Substitutions in a minibinder against a halobacterial DUF7718 protein

Target, a DUF7718 domain-containing protein from Halobacteria: MAKSDFTYVYEVGRIRDVVFHIGARHTPSSTNVESFAVILFFELCDSTRVEVAKVDNSEHHEGDIHIDRYYRELGSDFKDFDIDIDDCWEAEEKLKQNWTHYAQTYLRNHGKRPRSD

Starting minibinder, 93 residues: LLEAIDEFQSVVAAAETFDRSVRKEIYRNLRVLAFRVQERAERSSSNEEQVASIQESLDELIYIIRDGSGIDPEELRSSLIELIEKLLEYAAQ

Predicted structure:
């Protein structure tokens, strides 16, 4: 089911009965992107979104583009500002190119459950 | 849906070339359209062949526009216009 807070969402694939999606949010609009979030995620039976990785530049410290690597083990520092991504287009490409590795790592570390930190 | 088609039509009509900036804008519009077509098809008894034709066209153009290589601009424009016509026909039902 489509998420009302995304500009668009599409399916990227399936691993072990889990369907993974990429969703993009562009603010204020698709033609004038001042802030964005691009999220790799899957949904639980109750439609709860489980985020695997997210690239965004909104309201965070310094406004810099960073990736939240939720697939990492609990207790590790998942925010990573040491990335070479300049805009939402590159952010989406990074997630699309790496989605299987990120998804497999998430399932290995957390199973089919939300990250509990 | 109809609002997304109108916006896409405006973007295509304004495009004199398909440089990277224009291709990014078209890509975003294609993704929005794909999302909205799927939403409508899930909520209504749409013609399955019509929806599949539109979805196939969207998938093909998304691939082409993202790749950015080698396609004749006039062929690309014709394909985008043909998609707009399919979408308008679908939205009118």
């Amino acid at each position: 089911m489509a998420k009302s807070d995304f500009t668009y969402v599409y399916e990227v694939g399936r691993i072990r009965d889990v369907v993974f999606h990429i969703g993009a949010r562009h603010t204020p609009s698709s033609t004038n992107v001042e802030s964005f979030a691009v999220i790799l995620f899957f949904e639980l039976c109750d439609s709860t979104r489980v985020e695997v990785a997210k690239v965004d530049n909104s309201e965070h410290h310094e406004g810099d583009i960073h990736i939240d690597r939720y697939y990492r083990e609990l207790g590790s520092d998942f925010k990573d500002f040491d990335i070479d991504i300049d805009d939402c287009w590159e952010a989406e490409e990074k997630l699309k190119q790496n989605w299987t590795h990120y998804a497999q790592t998430y399932l290995r570390n957390h199973g089919k459950r939300p990250r509990s930190d | 849906l109809l609002e997304a088609i109108d916006e896409f039509q405006s973007v295509v009509a304004a495009a004199e070339t398909f440089d990277r900036s224009v291709r990014k804008e078209i890509y975003r519009n294609l993704r929005v359209l794909a999302f909205r077509v799927q939403e409508r098809a899930e909520r209504s008894s749409s013609n399955e062949e019509q929806v599949a034709s539109i979805q196939e066209s969207l998938d093909e153009l998304i691939y082409i526009i993202r790749d950015g290589s080698g396609i004749d601009p006039e062929e690309l424009r014709s394909s985008l216009i043909e998609l707009i016509e399919k979408l308008l026909e679908y939205a009118a039902q």

The site combines target strand residues (Y8, V9, Y10, H26), loop residues (S30, T31, D87) and a helix bearing W89, E92 and E93. Binder helix 2 lies across it. At one end, binder K24 forms a salt bridge with target D87, and both K24 and Y27 rest against target W89. Farther along, binder R31 and F35 meet the strand around target Y8. From helix 3, binder R66 reaches target W89 and E93.

All structures and binding outcomes here are in silico predictions, not measurements. Each mutant is built on and compared with the parent, meaning the best design so far.

1. The E25D, Y27Q mutant shows much poorer predicted binding. In the parent, binder E25 lies against target T31, while binder Y27 packs against target W89 and E92 and hydrogen bonds to E92. The mutant cannot be placed reliably, so its contacts are unknown. Aspartate shortens the reach at 25, and glutamine can hydrogen bond but offers tryptophan no ring. Losing the ring is a plausible cause, though the two substitutions are not separated. The starting design remains the parent.

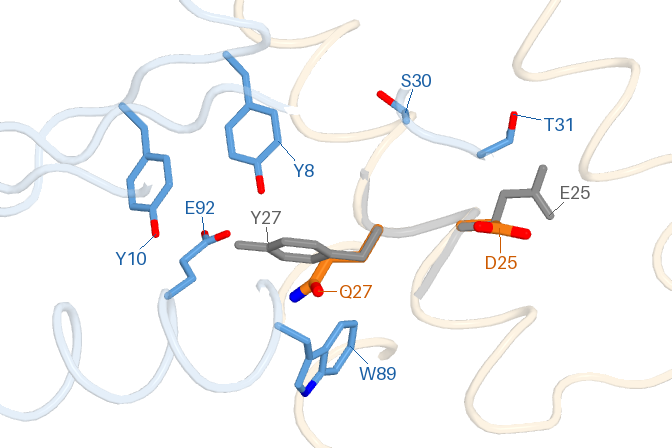
Y27Q and E25D laid onto the parent's pose, with old side chains in gray, new ones in orange and target residues, including T31, W89 and E92, in blue. Throughout, dashed lines are the polar contacts of just the one model drawn; the text goes by what most predictions agree on, which may be fewer bonds.

2. Mutant F35L, E39I gives a large predicted affinity loss. Binder F35 covers target Y8 and V9 in the parent, whereas E39, a turn farther along helix 2, has no lasting target contact. No dependable pose emerges for the mutant. Leucine is still hydrophobic, but it may be a poor stand-in for a flat ring against this strand, and a contribution from E39I cannot be excluded. Neither substitution is kept.

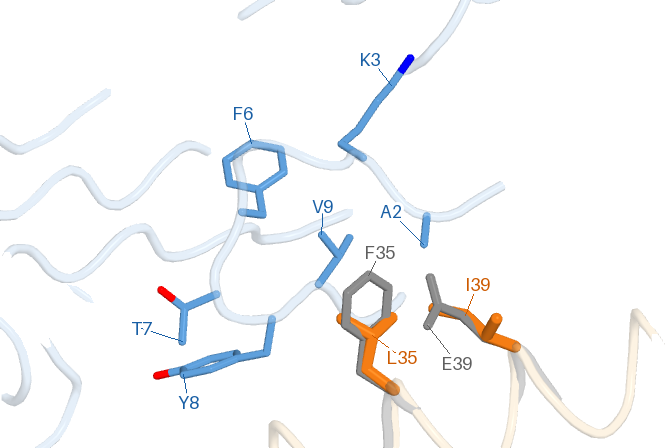
F35L and E39I laid onto the parent's pose, near target T7, Y8 and V9.

3. What R28F does to predicted binding is strengthen it greatly. Binder R28, in the middle of helix 2, packs against target H26 and S30 and hydrogen bonds to the S30 backbone. Phenylalanine gives up that bond, keeps the packing and also reaches target Y8, C88 and W89. The inference is that this largely aromatic patch suits a rigid, nonpolar ring better than a flexible, charged chain.

Elsewhere, binder R20 gains a salt bridge with target D87 and packs against W89. Binder R66 loses its hydrogen bond to the W89 backbone and its packing on E93, and comes close to the like-charged target K96. The R28F mutant becomes the parent.

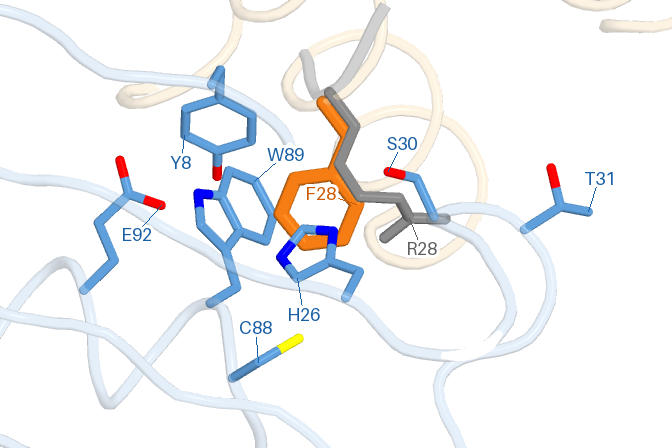
R28F among target Y8, H26, S30, C88 and W89.

4. For R23W with F35P, the predicted outcome is a large loss of affinity. In the parent, binder R23 only grazes target W89, and binder F35 lies over target T7, Y8 and V9. The mutant's position on the target is unresolved. Proline removes the ring and the backbone NH that helps hold a helix together, so it probably disturbs helix 2. Tryptophan at 23 adds bulk and removes a charge, but its own effect is hidden. Both are dropped.

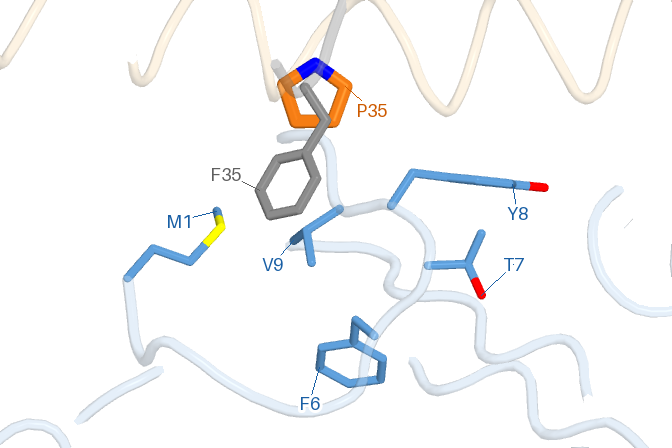
F35P laid onto the parent's pose, beside target T7, Y8 and V9.

5. In the Y27L, F35V mutant, predicted recognition of the target is far poorer than in the parent. The pair removes two binder rings, Y27 from target W89 and E92, and F35 from target T7, Y8 and V9. No trustworthy complex is obtained. Leucine cannot make the hydrogen bond to E92, and valine is short and less at home in a helix. Hydrophobicity alone seems insufficient at one or both positions. The parent stands.

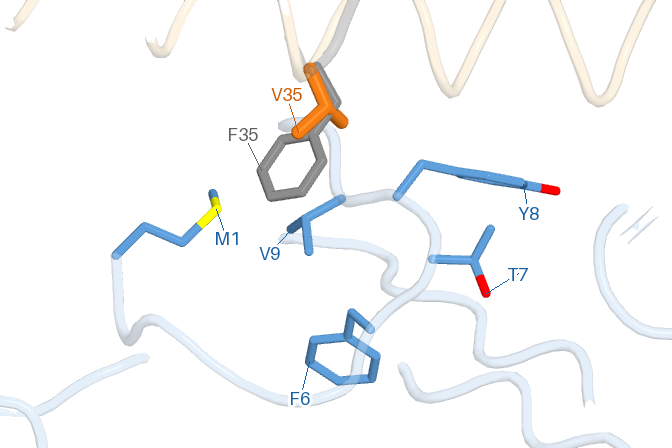
F35V laid onto the parent's pose, next to target T7, Y8 and V9.

6. The E25K, S79D mutant shows better predicted binding. Binder E25 packs against target T31, which the new lysine only brushes. Position 79, on binder helix 4, has no regular target contact as serine or aspartate. Meanwhile binder R23 settles against target W89, binder R66 packs against target K96, and binder R20 loses a salt bridge with target E90.

Replacing a negative charge with a positive one on helix 2 may suit a site with several acidic residues. However, K25 forms no salt bridge with the target, and neither substitution is tried alone, so the credit stays with the pair. Both join R28F in the new parent.

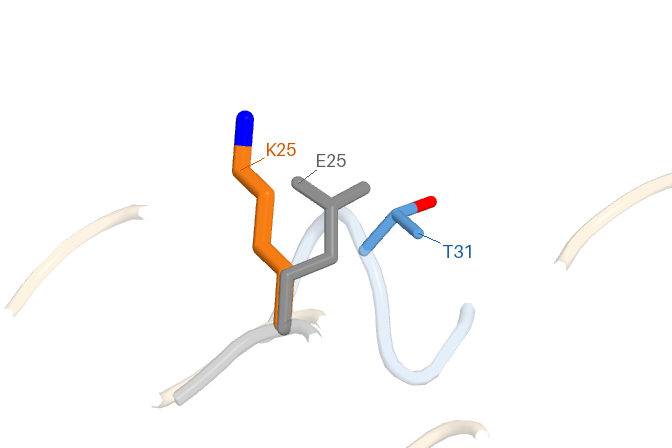
E25K beside target T31.

7. Mutant I65M, D67H gives a large predicted affinity loss. Both positions are on binder helix 3, flanking R66. Binder I65 skims target W89 in the parent and D67 makes no consistent contact, while neither new side chain engages the target. The pose shifts, binder R20 loses target D87 and W89, and binder R23 also leaves W89. The effect looks indirect, perhaps through the way helix 3 supports helix 2. The pair is not carried forward.

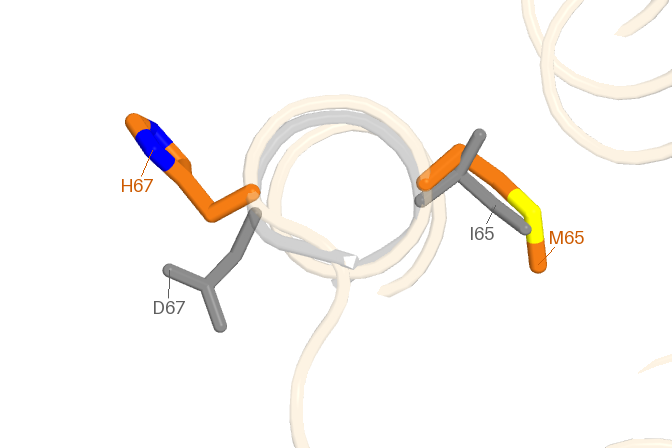
I65M and D67H, with the parent laid onto the mutant's pose and no target residue near enough to draw.

8. What R31D with I65Y does to predicted binding is weaken it sharply. Binder R31 lies against target Y8 and Y10, an aromatic surface suited to arginine's long chain and flat, cationic tip. Aspartate is short and brings a negative charge toward the region of target E92. Tyrosine at 65 puts a larger group where isoleucine just reaches target W89. The mutant has no reliable pose, and either change could be responsible. The parent is unchanged.

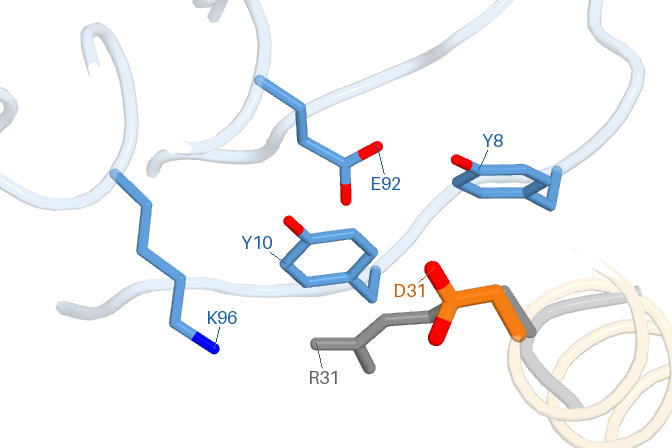
R31D laid onto the parent's pose, with target Y8, Y10, E92 and K96.

9. For L88Y, the predicted outcome is a loss of affinity. This position on binder helix 4 makes no sustained target contact with either side chain. At the interface, binder R20 and R23 stop packing against target W89, while binder R66 gains packing on target E93 and loses its like-charge approach to K96. Tyrosine may alter how the binder's helices fit together, but the contacts offer no direct explanation. Leucine stays.

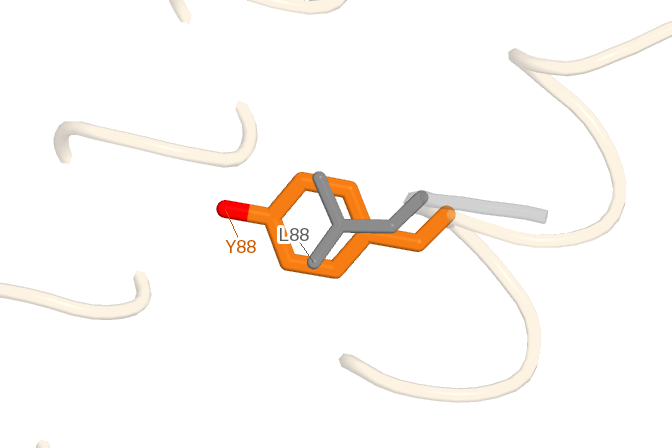
L88Y, with no target residue within drawing range.

10. In the E39I, R66H mutant, predicted recognition of the target is about equal to the parent's. Binder position 39 stays clear of the target. Binder R66 has a salt bridge with target E93 but also lies against the positive K96. Histidine instead packs against target W89 and E93 and hydrogen bonds to E93, so giving up an attraction may be offset by relieving a repulsion.

Binder F35 picks up target K3, while binder R20 loses D87 and W89 and R23 loses W89. Those losses evidently need not lower predicted affinity. The tolerance of E39I here also points toward F35L as the problem in mutant 2, although the background differs. The parent is retained.

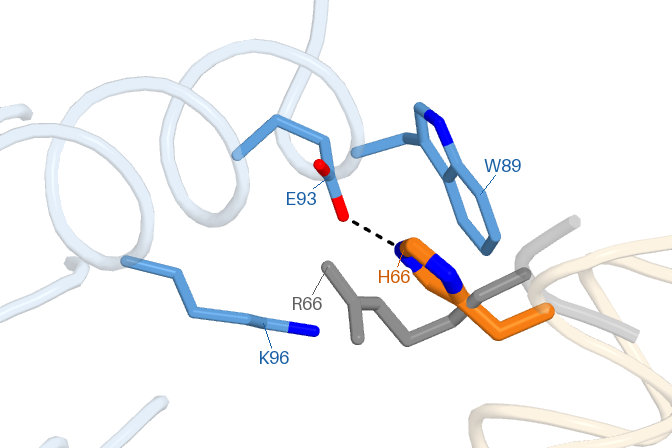
R66H with target W89, E93 and K96.

11. The K24P, F28T mutant shows much poorer predicted binding. Proline at binder position 24 still touches target W89 but loses the salt bridge with D87, and it may strain helix 2. Threonine at 28 keeps target S30 while giving up Y8, H26, C88 and W89. Binder R20 and R23 also come away from W89, and R20 from D87. The result fits a need for a large ring at 28, though the proline could account for much of it. Neither is adopted.

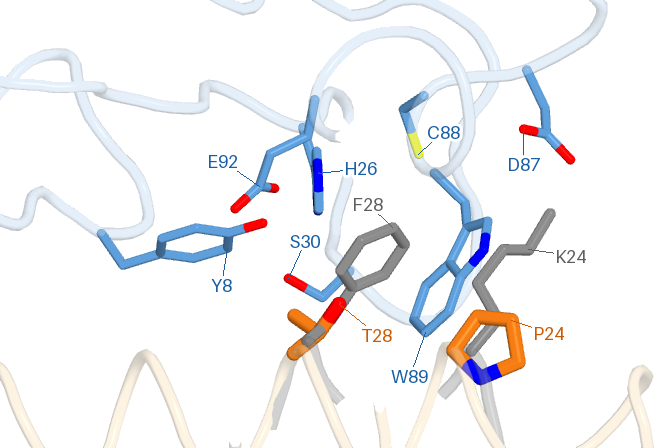
F28T and K24P facing target Y8, H26, S30, D87, C88 and W89.

12. Mutant D67H gives a large predicted affinity loss. Binder D67 has no persistent contact with the target, yet the mutant cannot be positioned with confidence. Interface contacts do not explain this. The aspartate may help maintain the binder's own shape near the end of helix 3. This substitution could by itself account for mutant 7, leaving the effect of I65M unknown. Aspartate is kept.

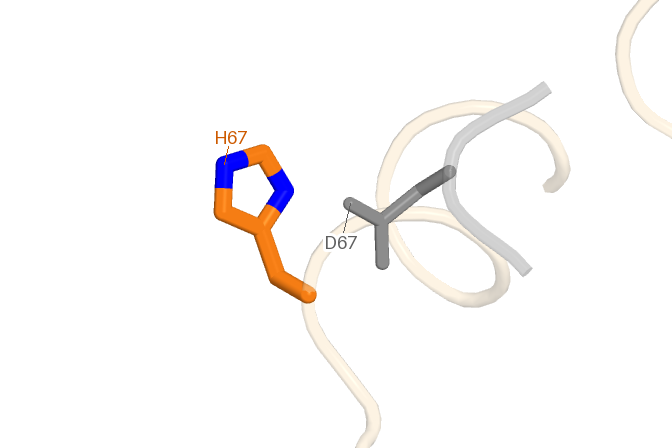
D67H laid onto the parent's pose, with no target residue close enough to show.

13. What E7D with V32N does to predicted binding is weaken it greatly. Binder E7, on helix 1, packs against and hydrogen bonds to target T31. Aspartate, shorter by a methylene, no longer holds that contact. Binder V32 lightly touches target T7, Y8 and S30, and asparagine there hydrogen bonds to the T7 backbone. Binder R66 gains packing on target W89, but R20 and R23 lose it, and the R20 salt bridge with D87 goes too. The new hydrogen bond may not repay the lost reach at 7 or the cost of a polar group beside F28. The parent stands.

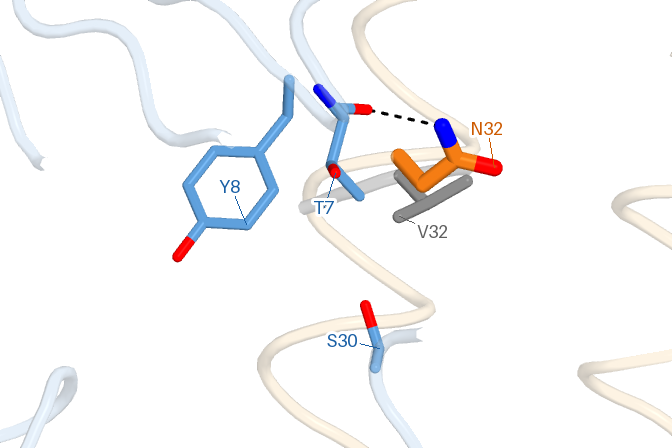
V32N near target T7, Y8 and S30.

14. For Y27I with R31K, the predicted outcome is a large loss of affinity. Isoleucine removes the binder ring that meets target W89 and the hydroxyl that can bond to E92. Lysine keeps the positive charge beside target Y8 and Y10 but lacks arginine's flat guanidinium group. No convincing pose is found. Every mutant lacking Y27 has fared badly, although each carries a second substitution. Both changes are discarded.

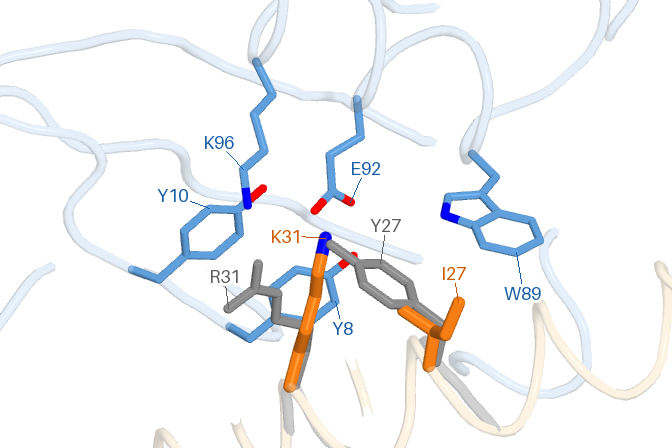
R31K and Y27I laid onto the parent's pose, with target Y8, Y10, W89 and E92.

15. In the R31I mutant, predicted recognition of the target is far poorer than in the parent. The binder takes a different pose, in which isoleucine packs against target V18 rather than Y8 and Y10. This single substitution isolates position 31 and suggests that arginine helps fix the binder on the site. Together with the aspartate and lysine mutants, it is consistent with a need for length, positive charge and a flat tip. Arginine stays.

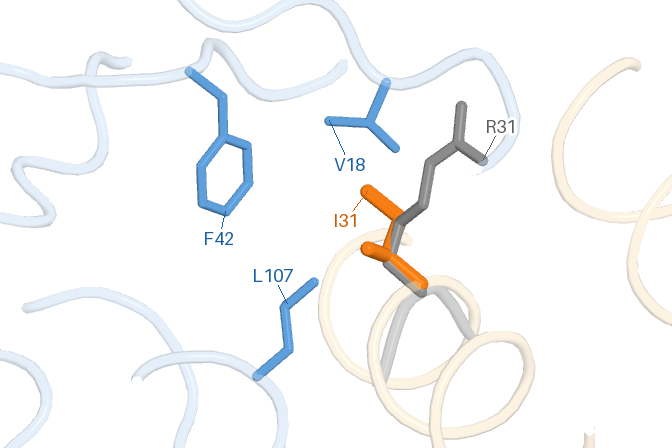
R31I with the parent laid onto the mutant's pose, near target V18, F42 and L107.

16. The Q55S mutant shows essentially unchanged predicted binding. Neither glutamine nor serine at this position on binder helix 3 is in regular contact with the target. Exchanging one neutral polar side chain for a smaller one away from the interface appears to matter little. The parent keeps Q55.

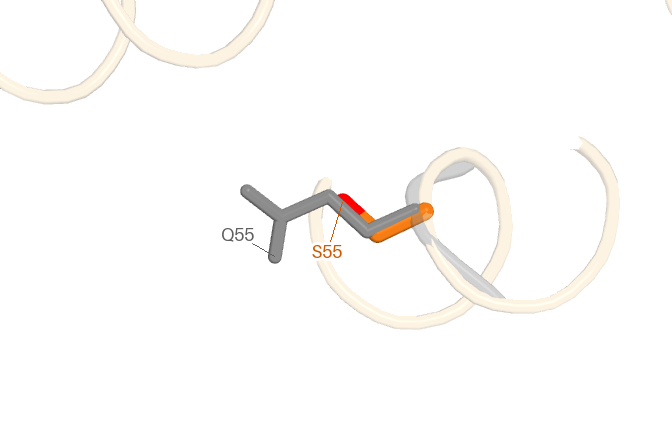
Q55S, with no target residue near enough to be drawn.

17. Mutant R20I gives a large predicted affinity loss. In the parent, binder R20 forms a salt bridge with target D87 and packs against W89. Isoleucine has neither the charge nor the reach, and the mutant has no dependable pose. Since mutant 10 keeps R20 and loses these contacts without a clear penalty, they are probably not the whole explanation. Arginine may also matter for its general charge near this acidic patch or for the local shape of helix 2. R20I is not kept.

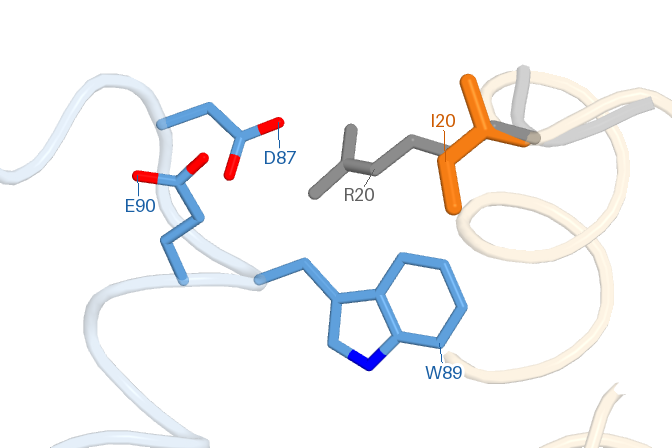
R20I laid onto the parent's pose, beside target D87, W89 and E90.

The best design is mutant 6, which carries E25K, R28F and S79D. Its predicted binding is far better than that of the starting design, and its interface is modelled with confidence.

Final sequence: LLEAIDEFQSVVAAAETFDRSVRKKIYFNLRVLAFRVQERAERSSSNEEQVASIQESLDELIYIIRDGSGIDPEELRSDLIELIEKLLEYAAQ

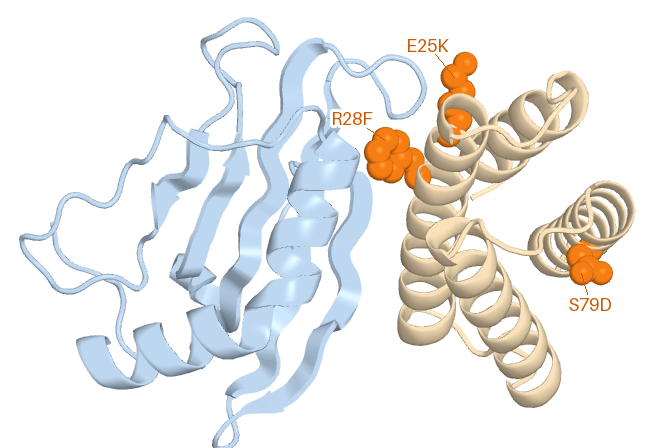
The whole final complex, with the target in pale blue, the binder in pale orange and the side chains that differ from the start as orange spheres.

For this target, the predictions favor a binder whose helix 2 presents aromatic side chains in the middle of the site and basic ones toward its acidic end. The best-supported choices are phenylalanine at binder position 28, spanning target Y8, H26, S30, C88 and W89, arginine at 31 against target Y8 and Y10, and arginine at 20 near target D87 and W89. Evidence from paired substitutions also favors tyrosine at 27 for target W89 and E92, phenylalanine at 35 over target T7, Y8 and V9, lysine at 24 for target D87, and glutamate at 7 to reach target T31. Binder R23 adds packing on target W89, and K25 and D79 are favored as a pair. Position 66, facing target E93, appears to accept arginine or histidine, and positions 39 and 55 tolerate the changes tried.

The predictions argue against proline in helix 2, against trading the interface rings for aliphatic or small polar side chains, and against isoleucine in place of R20 or R31. They also favor keeping binder D67 and L88, where substitutions lower predicted affinity even though neither residue holds a steady contact with the target.